Side-chain edits in a nanobody directed at a DUF1905 protein

The target is a DUF1905 domain-containing protein from Actinomycetes. Its binding site spans several strands and the adjoining loops, and presents aromatic, small polar and basic side chains. The binder is a nanobody (VHH), whose three variable loops are CDR1, CDR2 and CDR3.

Target sequence: MKPSFEFTSELTPWESKPSVYFLQVPPDVGANVNDVPTPPRGFGSIAVEVTIGGSTWNTSIFPISSEPDSFFLPVKAAVRRAEGLDEGDLVHATIQLV

Starting nanobody sequence: DVQLVESGGGLVQPGGSLRLSCAASGFTFPIHVQGWFRQAPGKEREFIGAIIIELGIIFYAVSVKGRFTISRDNSKNTLYLQMNSLRPEDTAVYYCAALVRYRGGSFYEELYWGQGTLVTVSS

Numbering is sequential along each chain and follows no antibody scheme. Residues belong to the binder unless marked as the target's. All structures and changes in binding described here are computed, not measured.

In the starting design, V33, F37, F47, A50, A97, L99 and L111 gather around target F43, a loop residue. CDR2 lies against target W14, V20, F62, F72 and P74, while CDR3 reaches target N58, S60 and V98. Each design is made from, and compared with, the best one so far, called the incumbent.

1. Changing Q to L at position 34 and G to F at position 35, both in CDR1, makes predicted binding much weaker. The new F35 ring rests against target F43, but V33, A50 and A97 lose their contact with that residue, and L34 makes no steady contact. The ring may displace target F43 from its pocket, although the two edits are not tested separately. The starting design remains the incumbent.

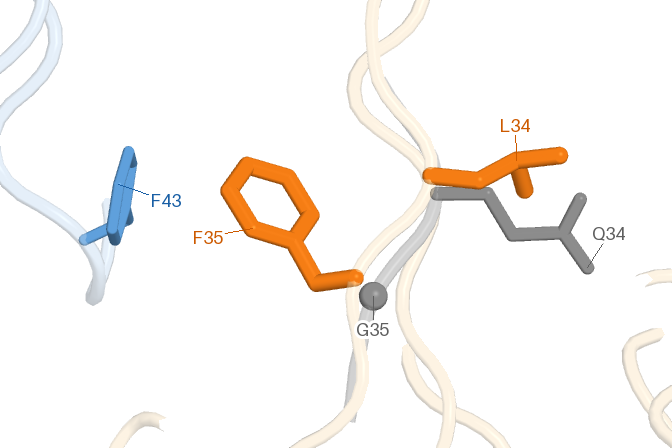
G to F at position 35 and Q to L at position 34 near target F43, with old side chains gray, new ones orange and target residues blue. Throughout, dashed lines are the polar contacts of just the one model drawn; only those that persist from model to model count as bonds in the text.

2. With A to L at position 50 and I to W at position 52, the nanobody is a poorer predicted binder. Both larger CDR2 side chains reach further, L50 to target F62 and W52 to target P74. However, I57 loses target K17 and F72, and F59 exchanges target F62 for W14. The added bulk appears to compete with neighbors that already cover this surface, and neither edit is kept.

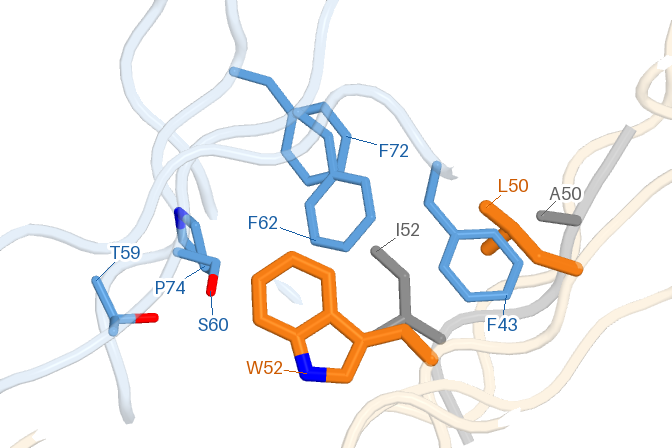
I to W at position 52 and A to L at position 50, with target F43, F62, F72 and P74.

3. Three edits, V to I at position 33, G to L at position 35 and F to K at position 59, are expected to reduce affinity sharply. The complex cannot be modelled reliably, so the new contacts are unknown. Crowding near target F43 is one possible cause, and another is placing a charge where F59 meets the rings of target F62 and F72. The design is discarded.

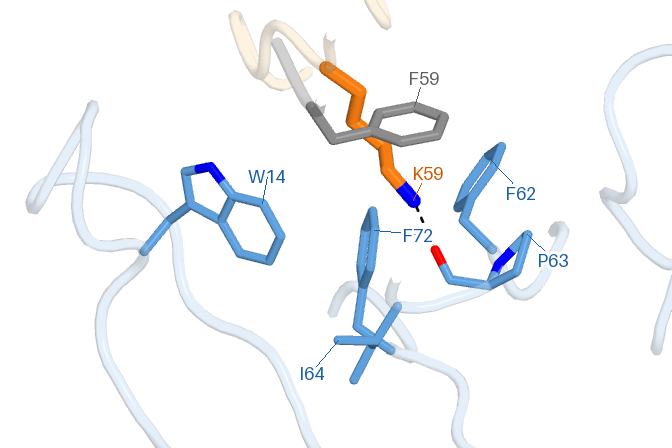
F to K at position 59, with target W14, F62 and F72.

4. Predicted binding is weaker after a change of E to Q at position 109 in CDR3. The glutamate only grazes target S60, whereas the neutral amide forms a hydrogen bond with it. That gain does not explain the outcome, and the incumbent stands.

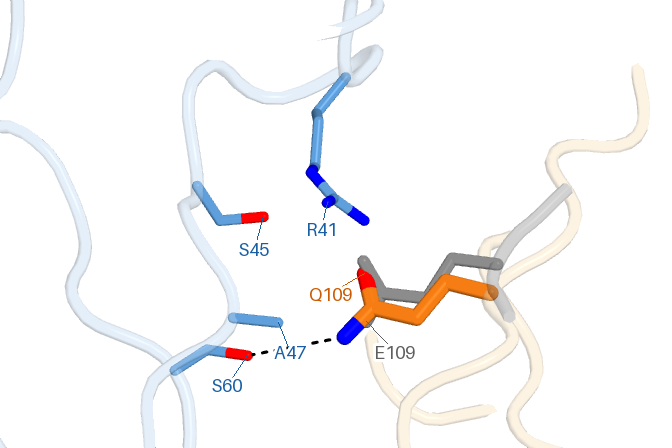
E to Q at position 109, with target R41, S45, A47 and S60.

5. Combining L to E at position 55, F to Y at position 107 and E to Q at position 109 gives a better predicted binder. E55 keeps the contact with target P74, gives up a backbone hydrogen bond to target K17 and reaches target K76, whose positive charge plausibly suits a carboxylate. Y107 touches target N58 and V98, as the phenylalanine does. Q109 lies against target R41 and A47, and forms hydrogen bonds to target S60 and, through its own backbone, to target R41. Nearby, the I58 backbone bonds to target W14, while Y60 and V62 leave target S65. All three edits pass into the new incumbent.

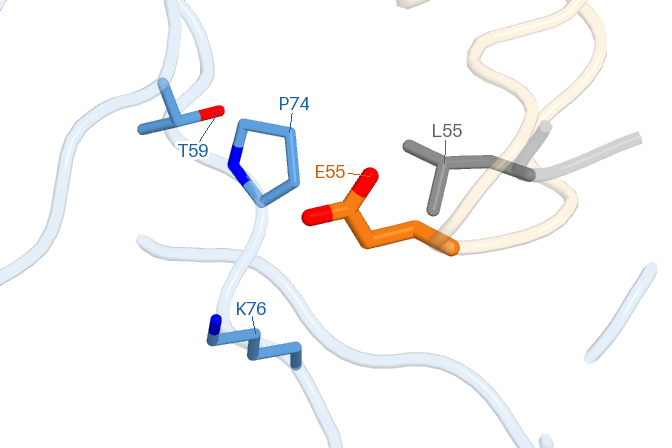
L to E at position 55, with target T59, P74 and K76.

6. Reverting E to L at position 55 leaves predicted binding far weaker. The earlier contacts with target K17 and S65 return, but the contact with target K76 and the I58 backbone bond to target W14 disappear. This single edit shows that E55 matters in the incumbent, perhaps through both charge pairing and the seating of CDR2. The glutamate stays.

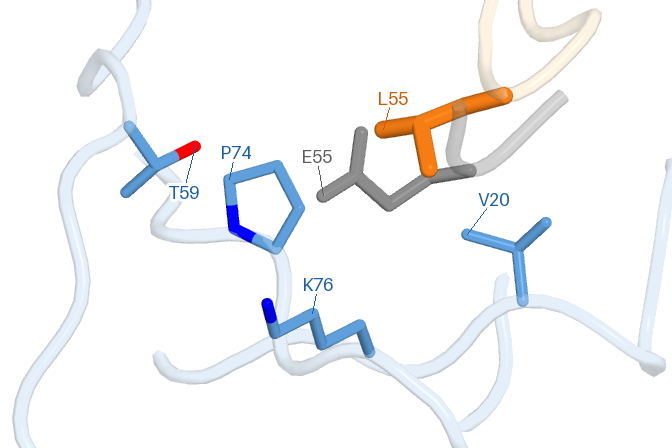
E to L at position 55, with target V20, T59, P74 and K76.

7. An edit of L to G at position 99 in CDR3 yields a much poorer predicted binder. The leucine lies against target R41 and F43, and without it no dependable bound arrangement emerges. Glycine probably removes a wall of the pocket around target F43 and may also loosen the loop. L99 is retained.

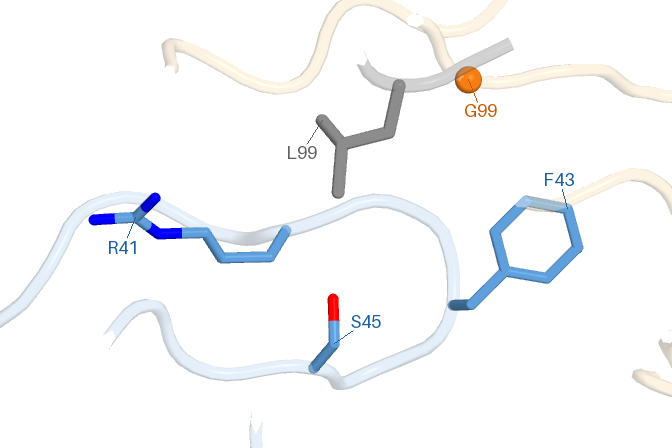
L to G at position 99, with target R41, F43 and S45.

8. Changing G to P at position 105 leaves predicted binding about the same. Neither residue makes steady contact with the target, and this part of CDR3 appears to tolerate the more rigid proline. The edit is not carried forward.

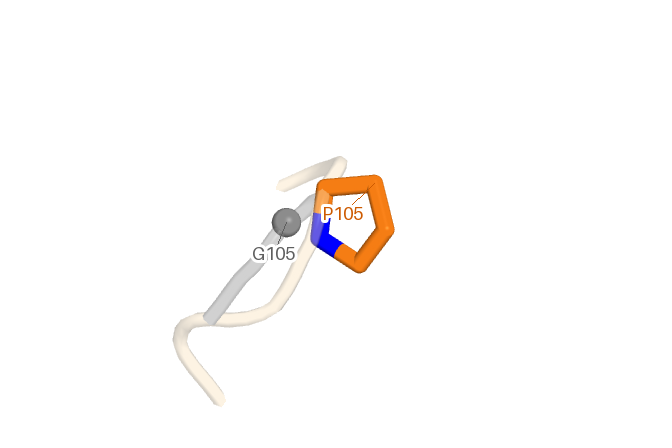
G to P at position 105, with no target residue close enough to be drawn.

9. Together, I to V at position 53 and R to Y at position 103 are expected to enhance affinity. Position 53 in CDR2 has no lasting target contact with either side chain. In CDR3, tyrosine replaces an unengaged arginine and settles against target N58, a strand residue whose flat amide can suit an aromatic ring. That contact is a plausible source of the gain, but neither edit is isolated. Both join the incumbent.

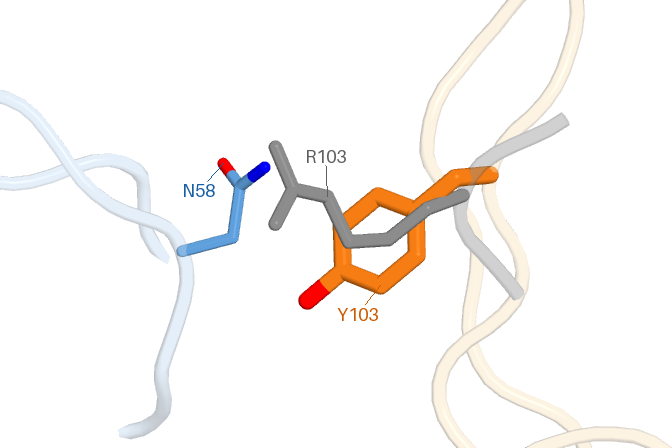
R to Y at position 103, with target N58.

10. Predicted binding is stronger with L to E at position 111 in CDR3. The glutamate preserves the leucine's packing against target R41 and F43 and adds a hydrogen bond to the backbone of target G42. A97 also gains contact with target F43, and the Q109 backbone bonds to target R41. Glutamate seems to fit because its carbon stem can pack while its tip accepts a hydrogen bond, with the nearby arginine possibly favoring its charge. This design becomes the incumbent.

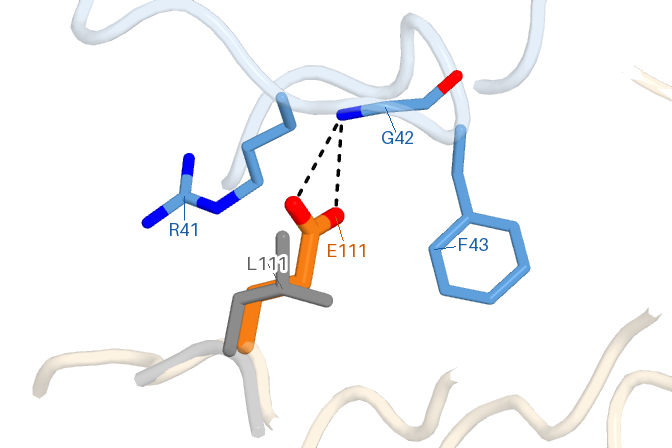
L to E at position 111, with target R41, G42 and F43.

11. An edit of F to G at position 29 is expected to leave affinity essentially unchanged. This CDR1 position has no steady target contact before or after, which may be why the loss of a whole ring is tolerated. Q109 loses its hydrogen bond to the backbone of target T59 without evident cost. The incumbent keeps F29.

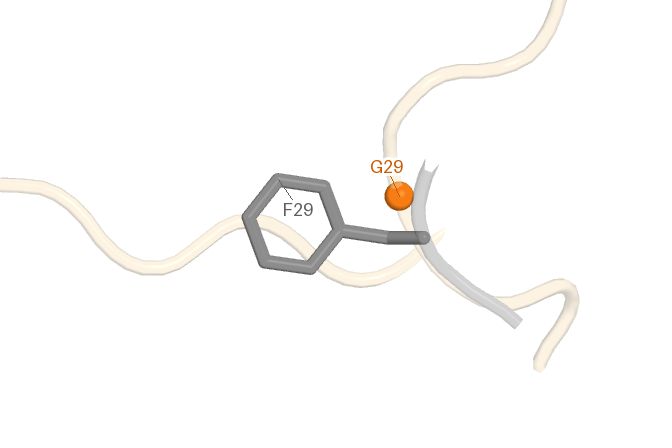
F to G at position 29, with no target residue near enough to show.

12. The design with V to A at position 33, G to A at position 35 and G to R at position 56 is a far poorer predicted binder. It cannot be placed on the target with confidence. In the incumbent, V33 touches target F43 and F62, G35 sits at the edge of target F43, and G56 brushes target K17. Lost packing, crowding or repulsion between arginine and lysine could each contribute. None of the edits is adopted.

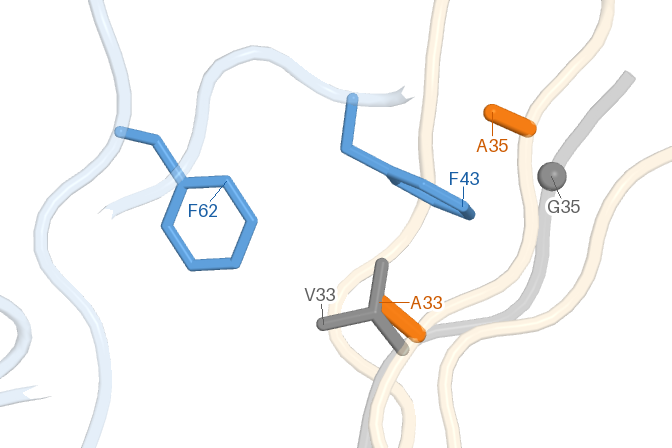
V to A at position 33 and G to A at position 35, with target F43 and F62.

13. Changing A to R at position 97 and R to Y at position 101 is expected to reduce affinity greatly. R97 contacts target G42 and F43. Y101 trades the arginine's hydrogen bond to the backbone of target N58 for bonds to target S60 and the backbone of target T59, while Q109 loses its bonds to target R41 and T59. Tyrosine may compete with Q109, and a long charged side chain at position 97 may suit the largely nonpolar pocket poorly. The incumbent is unchanged.

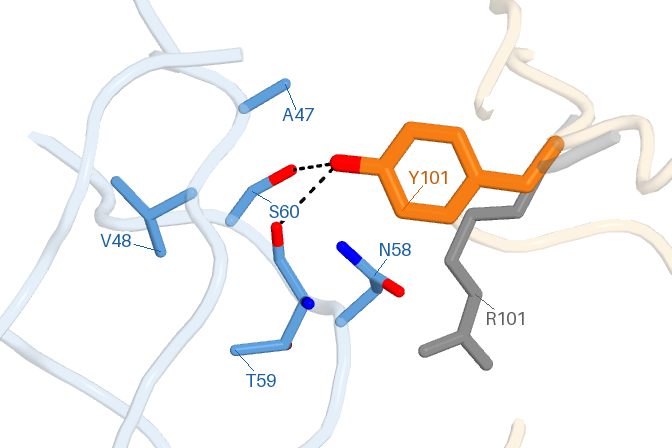
R to Y at position 101, with target A47, N58, T59 and S60.

14. With R to Y at position 101, Q to E at position 109 and E to L at position 111, predicted binding is much weaker. E109 forms a salt bridge with target R41, Y101 rests on target T59, and L111 still touches target F43. The edited positions, however, give up their hydrogen bonds to target R41, G42, N58, T59 and S60. The new charge pair apparently cannot make up for this polar network, and the design is set aside.

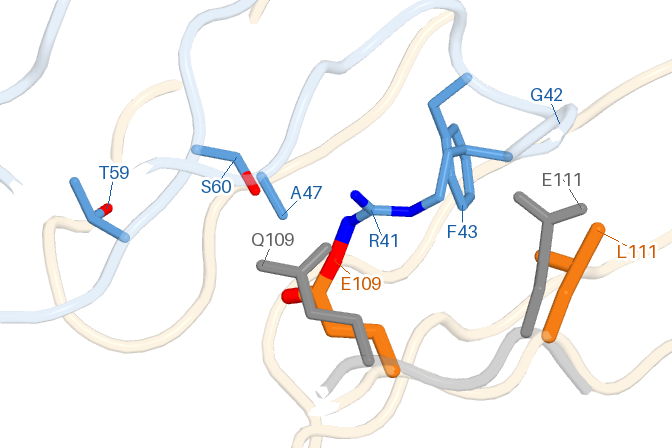
Q to E at position 109 and E to L at position 111, with target R41, G42, F43, T59 and S60.

15. Edits of G to T at position 35 and G to Y at position 56 produce a much poorer predicted binder. No reliable complex is obtained, so contacts cannot explain the result. The glycines lie just within reach of target F43 and K17, respectively, and may provide clearance or backbone shapes that larger residues cannot. Both are retained.

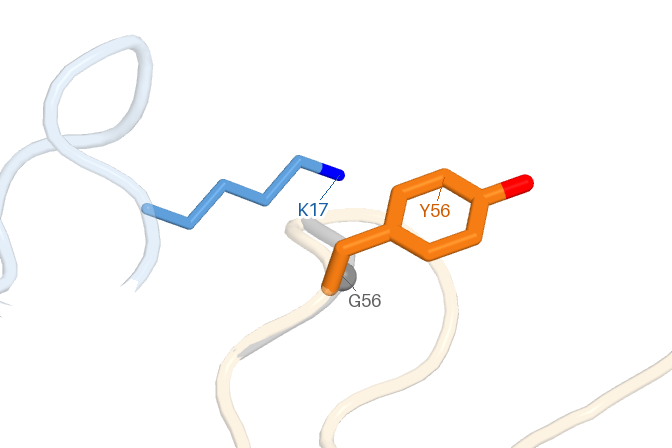
G to Y at position 56 near target K17, with the variant laid onto the incumbent's pose.

16. Predicted binding is far weaker after a change of I to T at position 57 in CDR2. Threonine still meets target W14 and V20 but no longer reaches target F72, and Q109 loses its bond to the backbone of target T59. A smaller, more polar side chain probably covers this hydrophobic patch less well. I57 stays in the incumbent.

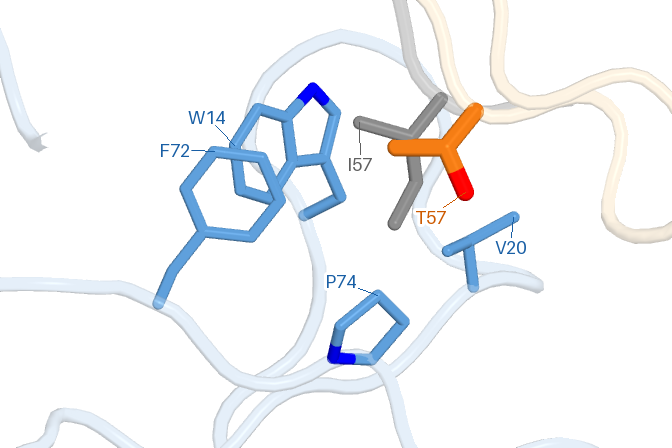
I to T at position 57, with target W14, V20, F72 and P74.

17. Changing H to Q at position 32 in CDR1 is expected to reduce affinity markedly. Both residues form a hydrogen bond with target S60, so that bond does not account for the difference. Q109 loses target A47 and T59, while E55, I57 and Y60 gain contacts elsewhere. The histidine ring may help hold the neighboring CDR3 in place, and it is kept.

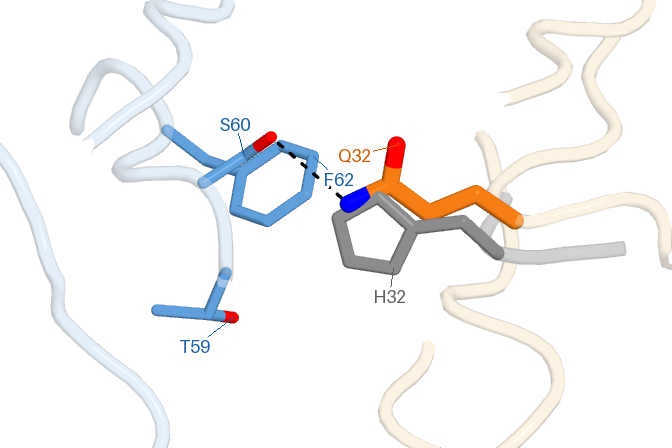
H to Q at position 32, with target T59, S60 and F62.

18. With Y to H at position 108, the nanobody is about as good a predicted binder as the incumbent. Although its CDR3 neighbors Y107 and Q109 engage the target, position 108 makes no steady contact with either ring in place. The edit is not taken up.

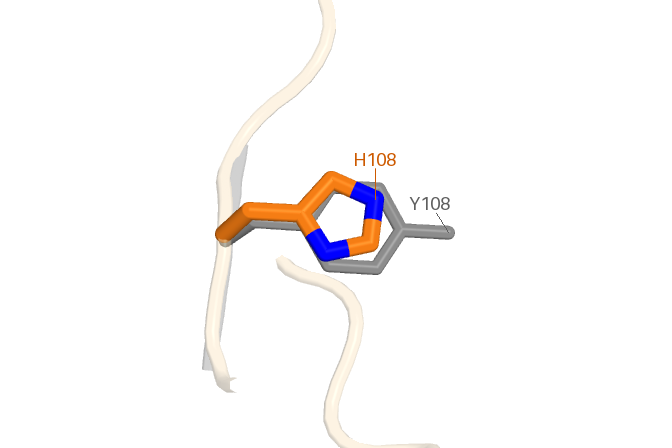
Y to H at position 108, with no target residue within drawing range.

The best design overall is design 10, a far better predicted binder than the starting nanobody, with a confidently modelled interface. It differs from the start in carrying V53, E55, Y103, Y107, Q109 and E111.

Final nanobody sequence: DVQLVESGGGLVQPGGSLRLSCAASGFTFPIHVQGWFRQAPGKEREFIGAIIVEEGIIFYAVSVKGRFTISRDNSKNTLYLQMNSLRPEDTAVYYCAALVRYYGGSYYQEEYWGQGTLVTVSS

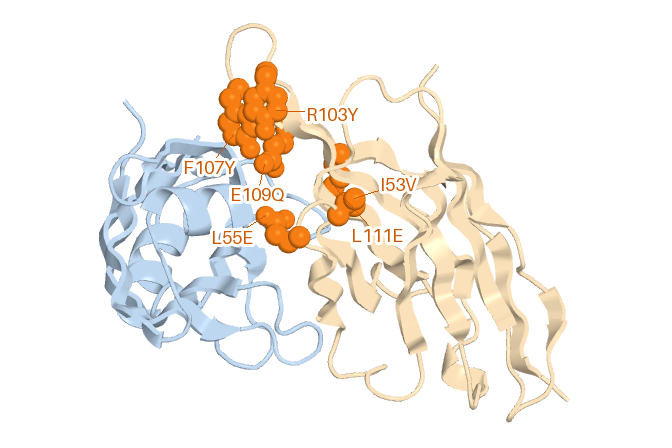
The whole final complex, with the target pale blue, the binder pale orange and side chains that differ from the start as orange spheres.

The predictions favor a binder that receives target F43 in a nonpolar pocket formed by V33, F37, F47, A50, A97 and L99. Leucine is strongly preferred to glycine at position 99. Positions 35, 50 and 97 appear best left small, as does position 56 near target K17, although every enlargement at these sites comes with other edits. Across target W14, V20, F62 and F72, the favored surface is hydrophobic, supplied by I52, I57 and F59, with glutamate at position 55 near target P74 and K76.

On the polar side of the site, the predictions favor hydrogen bonds, many of them to the target's backbone: H32 to target S60, R101 to target N58, E111 to target G42, and Q109 to target R41, T59 and S60. Q109 is favored only in combination with other edits. Tyrosines at positions 103 and 107 cover target N58, whereas the edits at positions 29, 105 and 108 make little predicted difference. The changes to avoid are those that fill or hollow out the pocket for target F43, shorten and add polarity to I57, or win a new contact by displacing a neighbor's.